Q: The target is a glutathione peroxidase from Bacteroidota: MGFHDLKAISAQGDTVRMDRFRGMKVLVVNTASECGYTPQYQQLQELYSTYKDRGLVVLAFPSNDFGGQEPGSNEEVVAFCESRYAVTFPIMGKVHVTGTRQDPVFRWLTSREENGKLEVEMDWNFRKFLIDEEGRLVTTFAPATSPLDPAILDHLGPAE

The starting design is a 73-residue minibinder: QRSYKDVFKSEEEFEEFAKQEKEVARESIKNLRAKGMTKEQLREKMRKIYKDMNGGIGQNMYRFELEAIDELQ

Modelled complex:
């Protein structure tokens, strides 16, 4: 099972099939609205704006799992992201990213048996996962890694 | 009362965060104002957005929004 076999629910309640992102790189990020890393939304938007016409999409999955730092409803999360950071990349509905109710997308991202690439435990808000154009997991980046870090930008360069 | 030291490692780290996030708030408020929102509408919108954000940096961000609104002409 590859990334393109998954689906998620948008913050507006619509089913989003991941196969709509076939042929694009996808950066998946678990997010929160009142985390010390929440300012990274600014860099996520800058990254998206810079690379969207070169085949990048950013998918934000809000979650309350770490620190209780996403208390609001899906509607409130969207209003926050749009108002404060002018976010234009898709915001998904709030999910669990760890634990027994972990969302299927995050189960796939974190289990080598599912993704065929790596095993990782979710550790905090703003962990990033890079998916290639064929729906293969490429790598993950720690919460502290800026969305504009050279480590991320190097994957988006000409060698694609 | 909760100290900013509980969230940031130093006063310098908090000051850098605050400088950045105040400017983000100003730009956000300016853009909403340009779309025709009154100061009263902006305050109500911010109140709704932040109503449940009582931890982390949520209260700092809310205060920065209110300050940006107060700065409007």
């Amino acid at each position: 099972m590859g990334f393109h076999d998954l689906k998620a629910i948008s913050a507006q309640g619509d089913t989003v099939r991941m196969d709509r992102f076939r042929g694009m790189k996808v950066l998946v990020v678990n997010t929160a609205s009142e985390c010390g890393y929440t300012p990274q939304y600014q860099q996520l938007q800058e990254l998206y704006s810079t690379y969207k016409d070169r085949g990048l999409v950013v998918l934000a999955f809000p979650s309350n799992d770490f620190g209780g730092q996403e208390p609001g409803s899906n509607e409130e999360v969207v209003a926050f992201c749009e108002s404060r950071y002018a976010v234009t990349f898709p915001i998904m509905g709030k999910v669990h990213v760890t634990g027994t109710r972990q969302d299927p997308v995050f189960r796939w991202l974190t289990s080598r048996e599912e993704n065929g690439k790596l095993e990782v435990e979710m550790d905090w808000n703003f962990r990033k996962f890079l998916i290639d154009e064929e729906g293969r997991l490429v790598t993950t980046f720690a919460p502290a890694t800026s969305p504009l870090d050279p480590a991320i930008l190097d994957h988006l360069g000409p060698a694609e | 009362q909760r100290s900013y030291k509980d969230v940031f490692k130093s006063e310098e780290e908090f000051e850098e965060f605050a400088k950045q996030e105040k400017e983000v708030a100003r730009e956000s408020i300016k853009n909403l104002r340009a779309k025709g929102m009154t100061k009263e509408q902006l305050r109500e919108k911010m109140r709704k957005i932040y109503k449940d954000m009582n931890g982390g940096i949520g209260q700092n961000m809310y205060r920065f929004e209110l300050e940006a609104i107060d700065e409007l002409q």

How does it sit on the target?

A: The structures and each change's effect on binding are computed, not measured. Binder helix 1 lies along target P39, Q42 and S83 to Y85. Helix 2 covers target A79 and F80, and the following loop and the start of helix 3 meet the target loop around E34. All three helices converge on target R84.

Q: What does Y50->Q do in binder helix 2?

A: This variant is expected to be a much weaker binder. Y50 rests against target F80 and hydrogen bonds to target R84, whereas the glutamine variant cannot be placed reliably. Glutamine can hydrogen bond too, but probably cannot replace the ring's reach and packing surface.

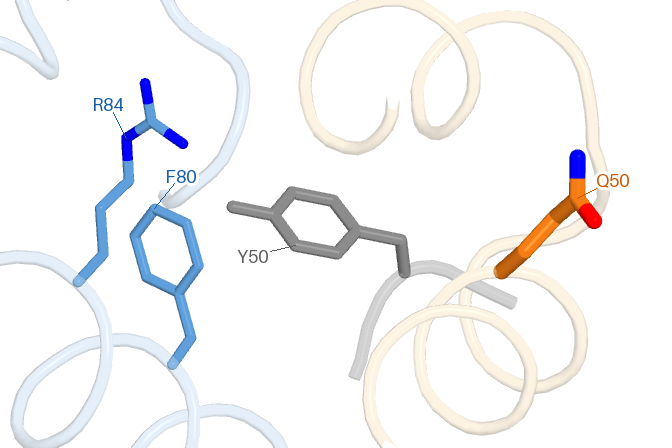
Y50->Q is overlaid on the earlier pose, with the old side chain gray, the new one orange, and target F80 and R84 blue. Throughout, dashed lines are the polar contacts of just the one model drawn; some don't hold up in repeat predictions, and the text doesn't count them.

Q: And E21->D, in helix 1?

A: A weaker binder is expected. E21 packs against target P39 and Y85, hydrogen bonds to Y85, and holds target R84 through a salt bridge and a backbone hydrogen bond. Aspartate keeps only the salt bridge, and contacts in binder helix 3 rearrange. The charge still suits the site, but the shorter side chain apparently cannot reach the other partners.

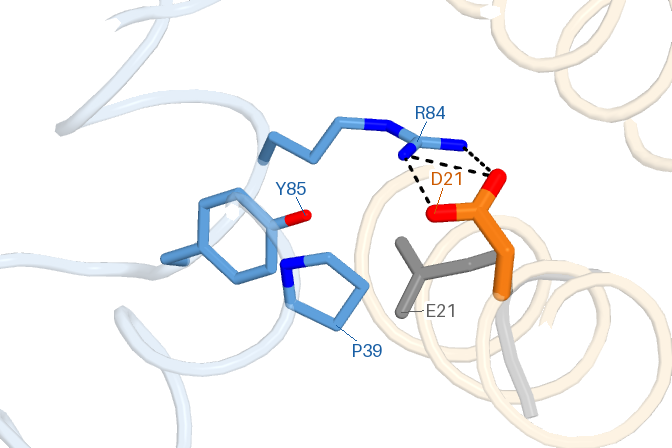
E21->D is shown with target P39, R84 and Y85.

Q: How does M61->Y fare in helix 3?

A: It is predicted to bind far more weakly. M61 lies against target F80 and R84, with a backbone hydrogen bond to the latter. With tyrosine, no dependable binding arrangement emerges. A rigid ring may not fit where flexible methionine does.

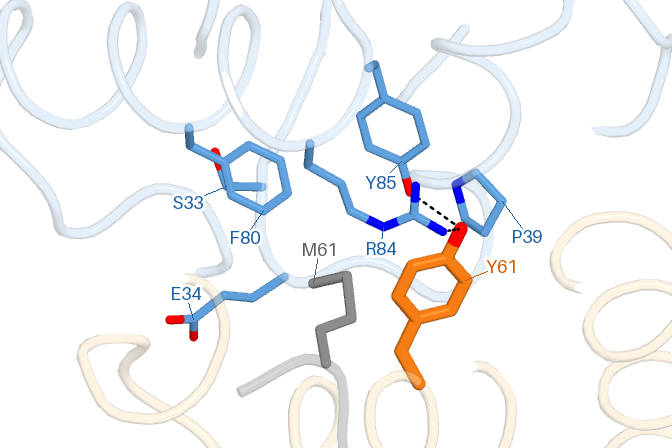
M61->Y appears among target S33, E34, P39, F80, R84 and Y85.

Q: What about Q20->R, in helix 1?

A: The prediction is a much weaker binder. Q20 hydrogen bonds to target Q42, while arginine only grazes target P39 and Q42. The backbone hydrogen bond between binder I57 and target E34 also disappears. Arginine's length or charge may be a poor match for this neutral polar partner.

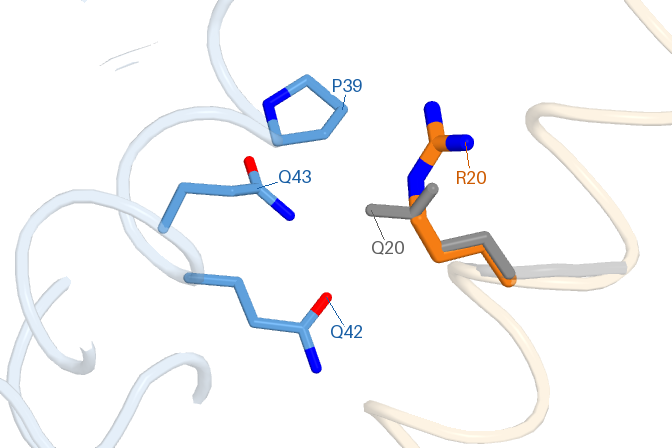
Q20->R is drawn beside target P39, Q42 and Q43.

Q: Further along that helix, what comes of S28->D?

A: Expected binding falls sharply. S28 hydrogen bonds to the backbone of target S83 and sits against target R84, and the aspartate variant has no trustworthy placement. An acid near arginine might look attractive, but aspartate is larger and cannot donate a hydrogen bond as serine's hydroxyl can, which may be what matters here.

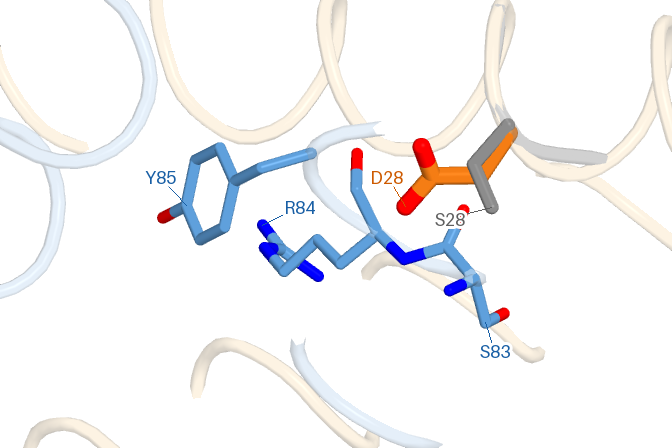
S28->D is superimposed on the earlier pose near target S83, R84 and Y85.

Q: What happens with E21->F?

A: That is expected to be a weaker binder. Glutamate's bonds to target R84 and Y85 vanish and the binder shifts, with F21 lying against target G36 and P39 and bonding to G36 backbone to backbone. Binder F17 moves from target P39 to C35 and G36, and binder V24 leaves target R84 and Y85. The new contacts seem not to repay those lost.

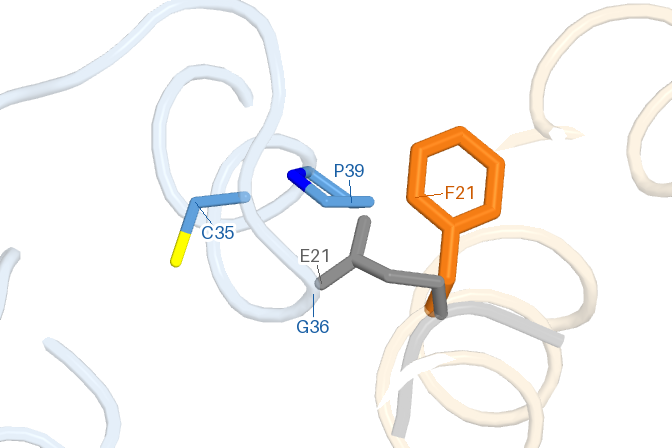
E21->F is shown by target C35, G36 and P39, with the old binder overlaid on the new pose.

Q: And D52->G, in the loop after helix 2?

A: This variant is expected to be a much stronger binder, and it becomes the working design. D52 touches target P71 but puts its negative charge near target E76. Glycine only brushes target E34 and P71, so relief of repulsion is a likely explanation. Elsewhere, binder Q20 gains hydrogen bonds to target Q43 and the P39 backbone and packs against Q42, while binder I49, M53 and I57 give up some contact.

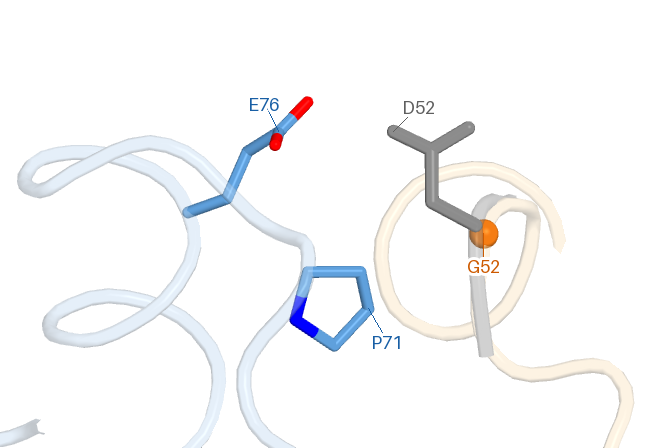
D52->G is pictured with target P71 and E76.

Q: With G52 in place, what does M61->F do?

A: It gives a much weaker binder in the predictions. Phenylalanine meets target T38, F80 and R84, as methionine does in the working design, but the backbone hydrogen bond to R84 is gone. Binder Q20 loses its added contacts, although binder I49 and N54 gain some. Both aromatic replacements fare badly, suggesting that the ring's shape is the trouble, with or without a hydroxyl.

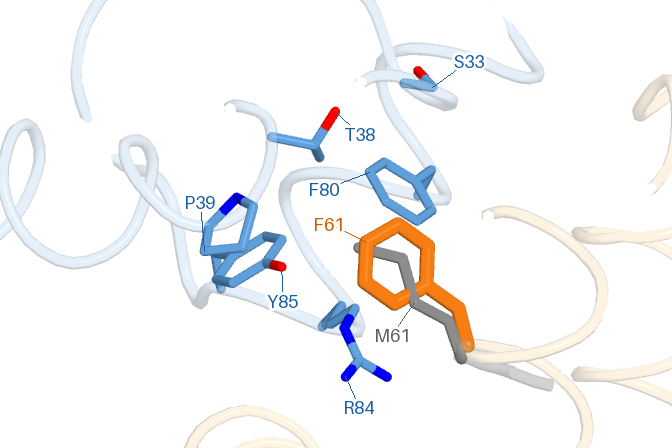
M61->F is displayed amid target S33, T38, P39, F80, R84 and Y85.

Q: How about G56->F, at the start of helix 3?

A: A stronger binder is expected, so F56 joins G52 in the working design. Neither residue at position 56 makes lasting contact with the target. Binder M53 regains its packing against target S33, and binder Q20 loses its hydrogen bond to target Q43. These contacts do not explain the gain, though replacing flexible glycine might steady the helix.

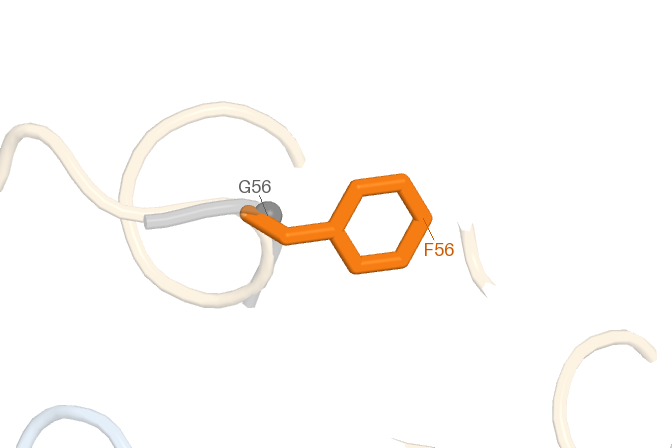
G56->F is shown with no target residue near enough to draw.

Q: What follows from F17->L, in helix 1?

A: Modelled binding becomes much weaker. F17 packs against target P39, whereas leucine only skims target G36 and P39. Aromatic rings pair well with proline, and a smaller hydrophobic side chain seems unable to supply that broad face.

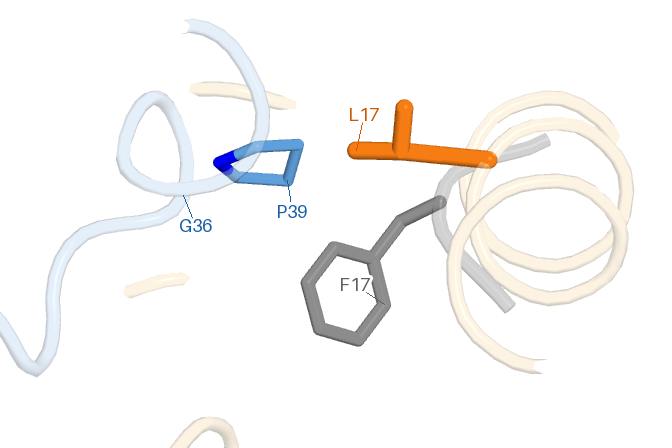
F17->L appears next to target G36 and P39.

Q: What is the effect of E21->R?

A: It is expected to be a far weaker binder. Glutamate's network with target P39, R84 and Y85 gives way to an uncertain placement of the whole binder. Reversing the charge probably turns attraction to R84 into repulsion.

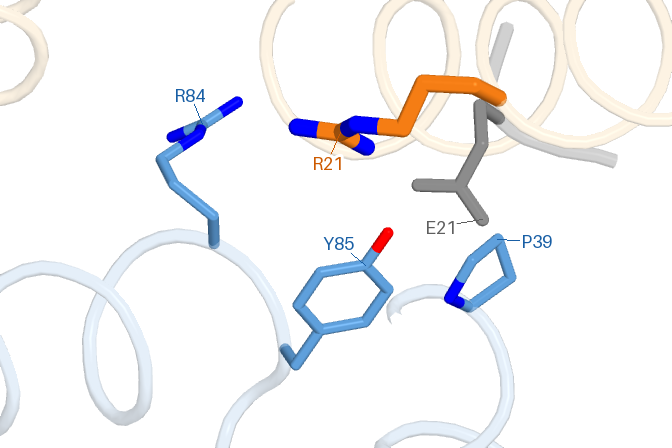
E21->R is drawn with target P39, R84 and Y85.

Q: And A25->Q, one turn along helix 1?

A: The expectation is a much weaker binder. Both side chains make only glancing contact with target R84, but their neighbours rearrange. Binder Q20 loses its hydrogen bonds to target P39 and Q42, and binder E21 loses its backbone bond to R84, despite new contacts from binder F17, Q20 and S28. The extra bulk may disturb how helix 1 sits.

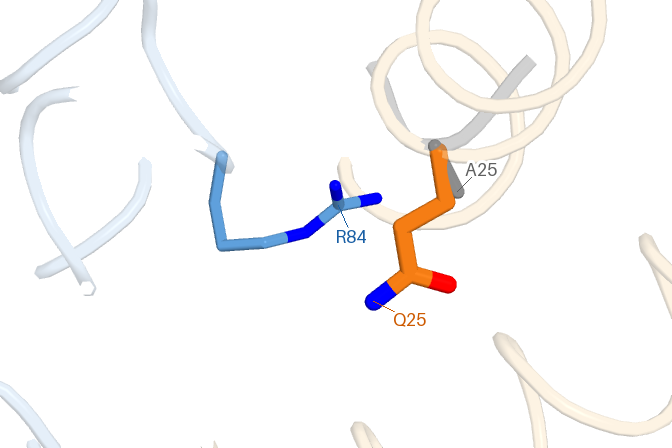
A25->Q is seen beside target R84.

Q: How does S28->G compare with the working design?

A: It is predicted to bind much more weakly. Serine's hydrogen bond to the target S83 backbone and its packing against target R84 shrink to a faint touch on S83. Smallness alone is apparently not enough, and glycine may also loosen the helix.

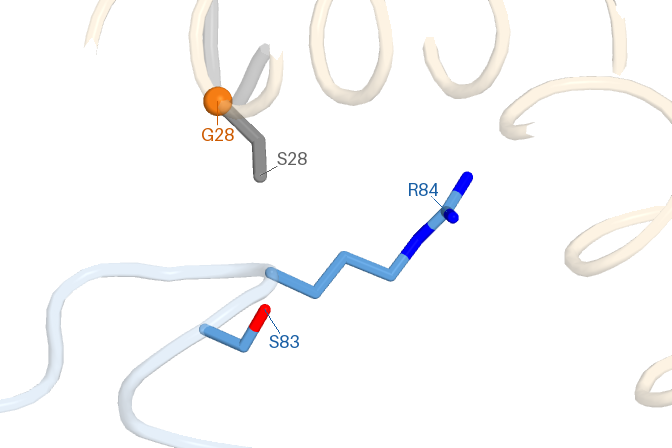
S28->G is pictured near target S83 and R84.

Q: What does G52->H do in the binder loop?

A: Expected binding is about the same, and G52 stays. Where glycine hardly reaches target P71, histidine packs against it and hydrogen bonds to target E76, which also gains a salt bridge with binder K51. Since such different residues do equally well, the earlier gain probably comes from removing aspartate's charge more than from glycine's flexibility.

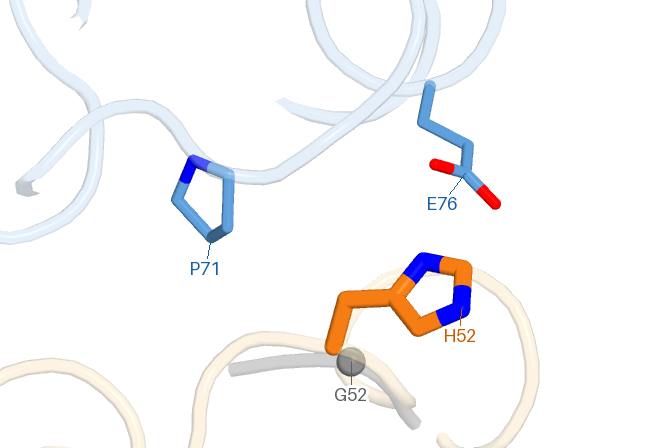
G52->H is shown alongside target P71 and E76.

Q: What about Q20->H?

A: A comparable binder is expected, so the working design keeps Q20. Histidine preserves the hydrogen bond to target Q42 but not the one to the target P39 backbone. Together with the arginine variant, this suggests that Q42 is the more important partner.

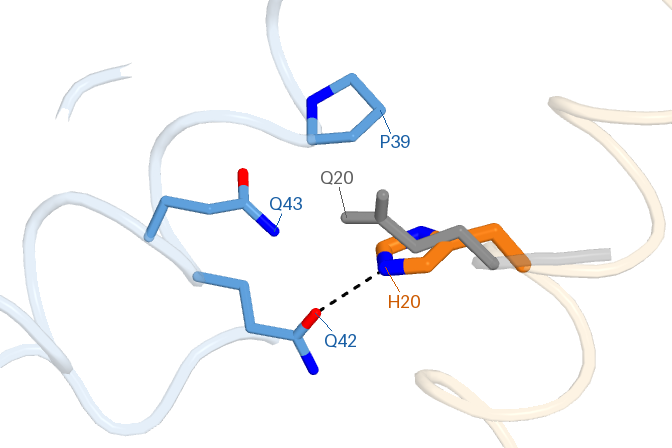
Q20->H appears with target P39, Q42 and Q43.

Q: And N54->R, in the binder loop?

A: Predicted binding is essentially unchanged, and N54 is retained. Asparagine and arginine alike only brush target E34. An opposite charge nearby seems to add little when no salt bridge forms.

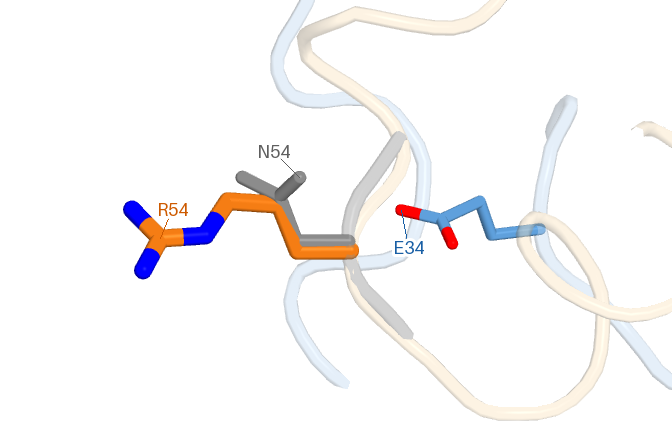
N54->R is drawn next to target E34.

Q: How does S28->Y turn out?

A: This variant is expected to be a much weaker binder. Serine fits closely against target S83 and R84, while tyrosine leaves the binder without a reliable position, probably through crowding. Taken with aspartate and glycine, this points to a need for a small hydrogen bond donor.

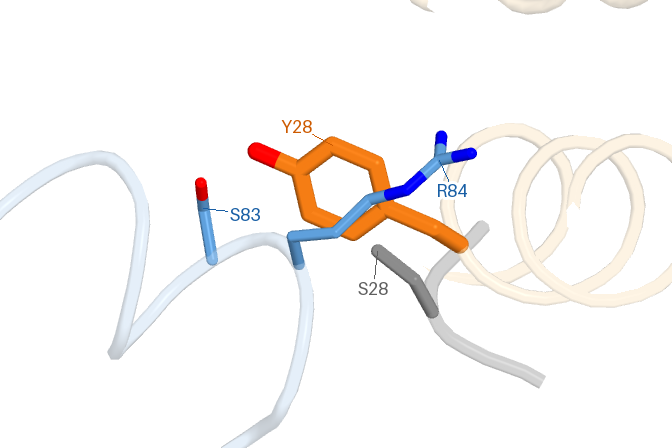
S28->Y is displayed by target S83 and R84.

Q: What happens with V24->G, in helix 1?

A: Much weaker binding is predicted. V24 nestles against target R84 and Y85, while glycine scarcely meets R84. Hydrogen bonds also disappear between binder S28 and target S83, and from binder Y50 and M61 to target R84. Valine may therefore brace the surrounding interface as well as cover its own patch.

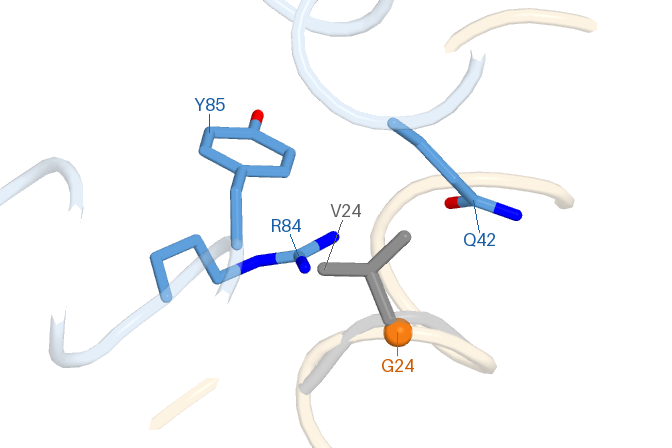
V24->G is shown with target Q42, R84 and Y85.

Q: Which design comes out best overall?

A: The one carrying D52->G/G56->F, which has a confidently modelled interface and is expected to be a much stronger binder than the start: QRSYKDVFKSEEEFEEFAKQEKEVARESIKNLRAKGMTKEQLREKMRKIYKGMNGFIGQNMYRFELEAIDELQ

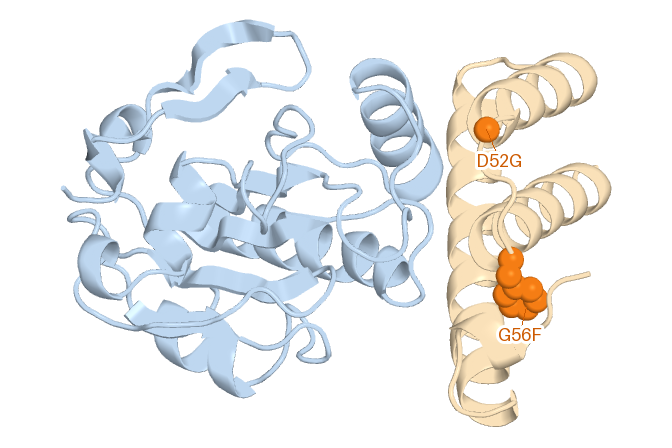
The whole final complex shows the target in pale blue, the binder in pale orange, and the changes D52->G/G56->F as orange spheres.

Q: What does this target want from a binder?

A: The predictions favor a close fit around target F80, R84 and Y85. On the binder, that means glutamate at 21 for charge and reach, compact hydrophobic valine at 24, a small hydroxyl at 28, tyrosine at 50 for packing and hydrogen bonding, and flexible methionine at 61. Binder E65 adds a salt bridge to target R84, and binder M53, G55, I57 and G58 hold the target's E34 loop, though no variant tests them.

Nearby, they favor an aromatic ring at binder 17 against target P39, and glutamine or histidine at binder 20 to bond with target Q42. Glycine or histidine suits binder 52, and phenylalanine is preferred to glycine at 56, perhaps indirectly.

They disfavor an acid at binder 52 near target E76, arginine at binder 20 or 21, added bulk at 25 or 28, aromatic rings at 61, and glycine at 24 or 28.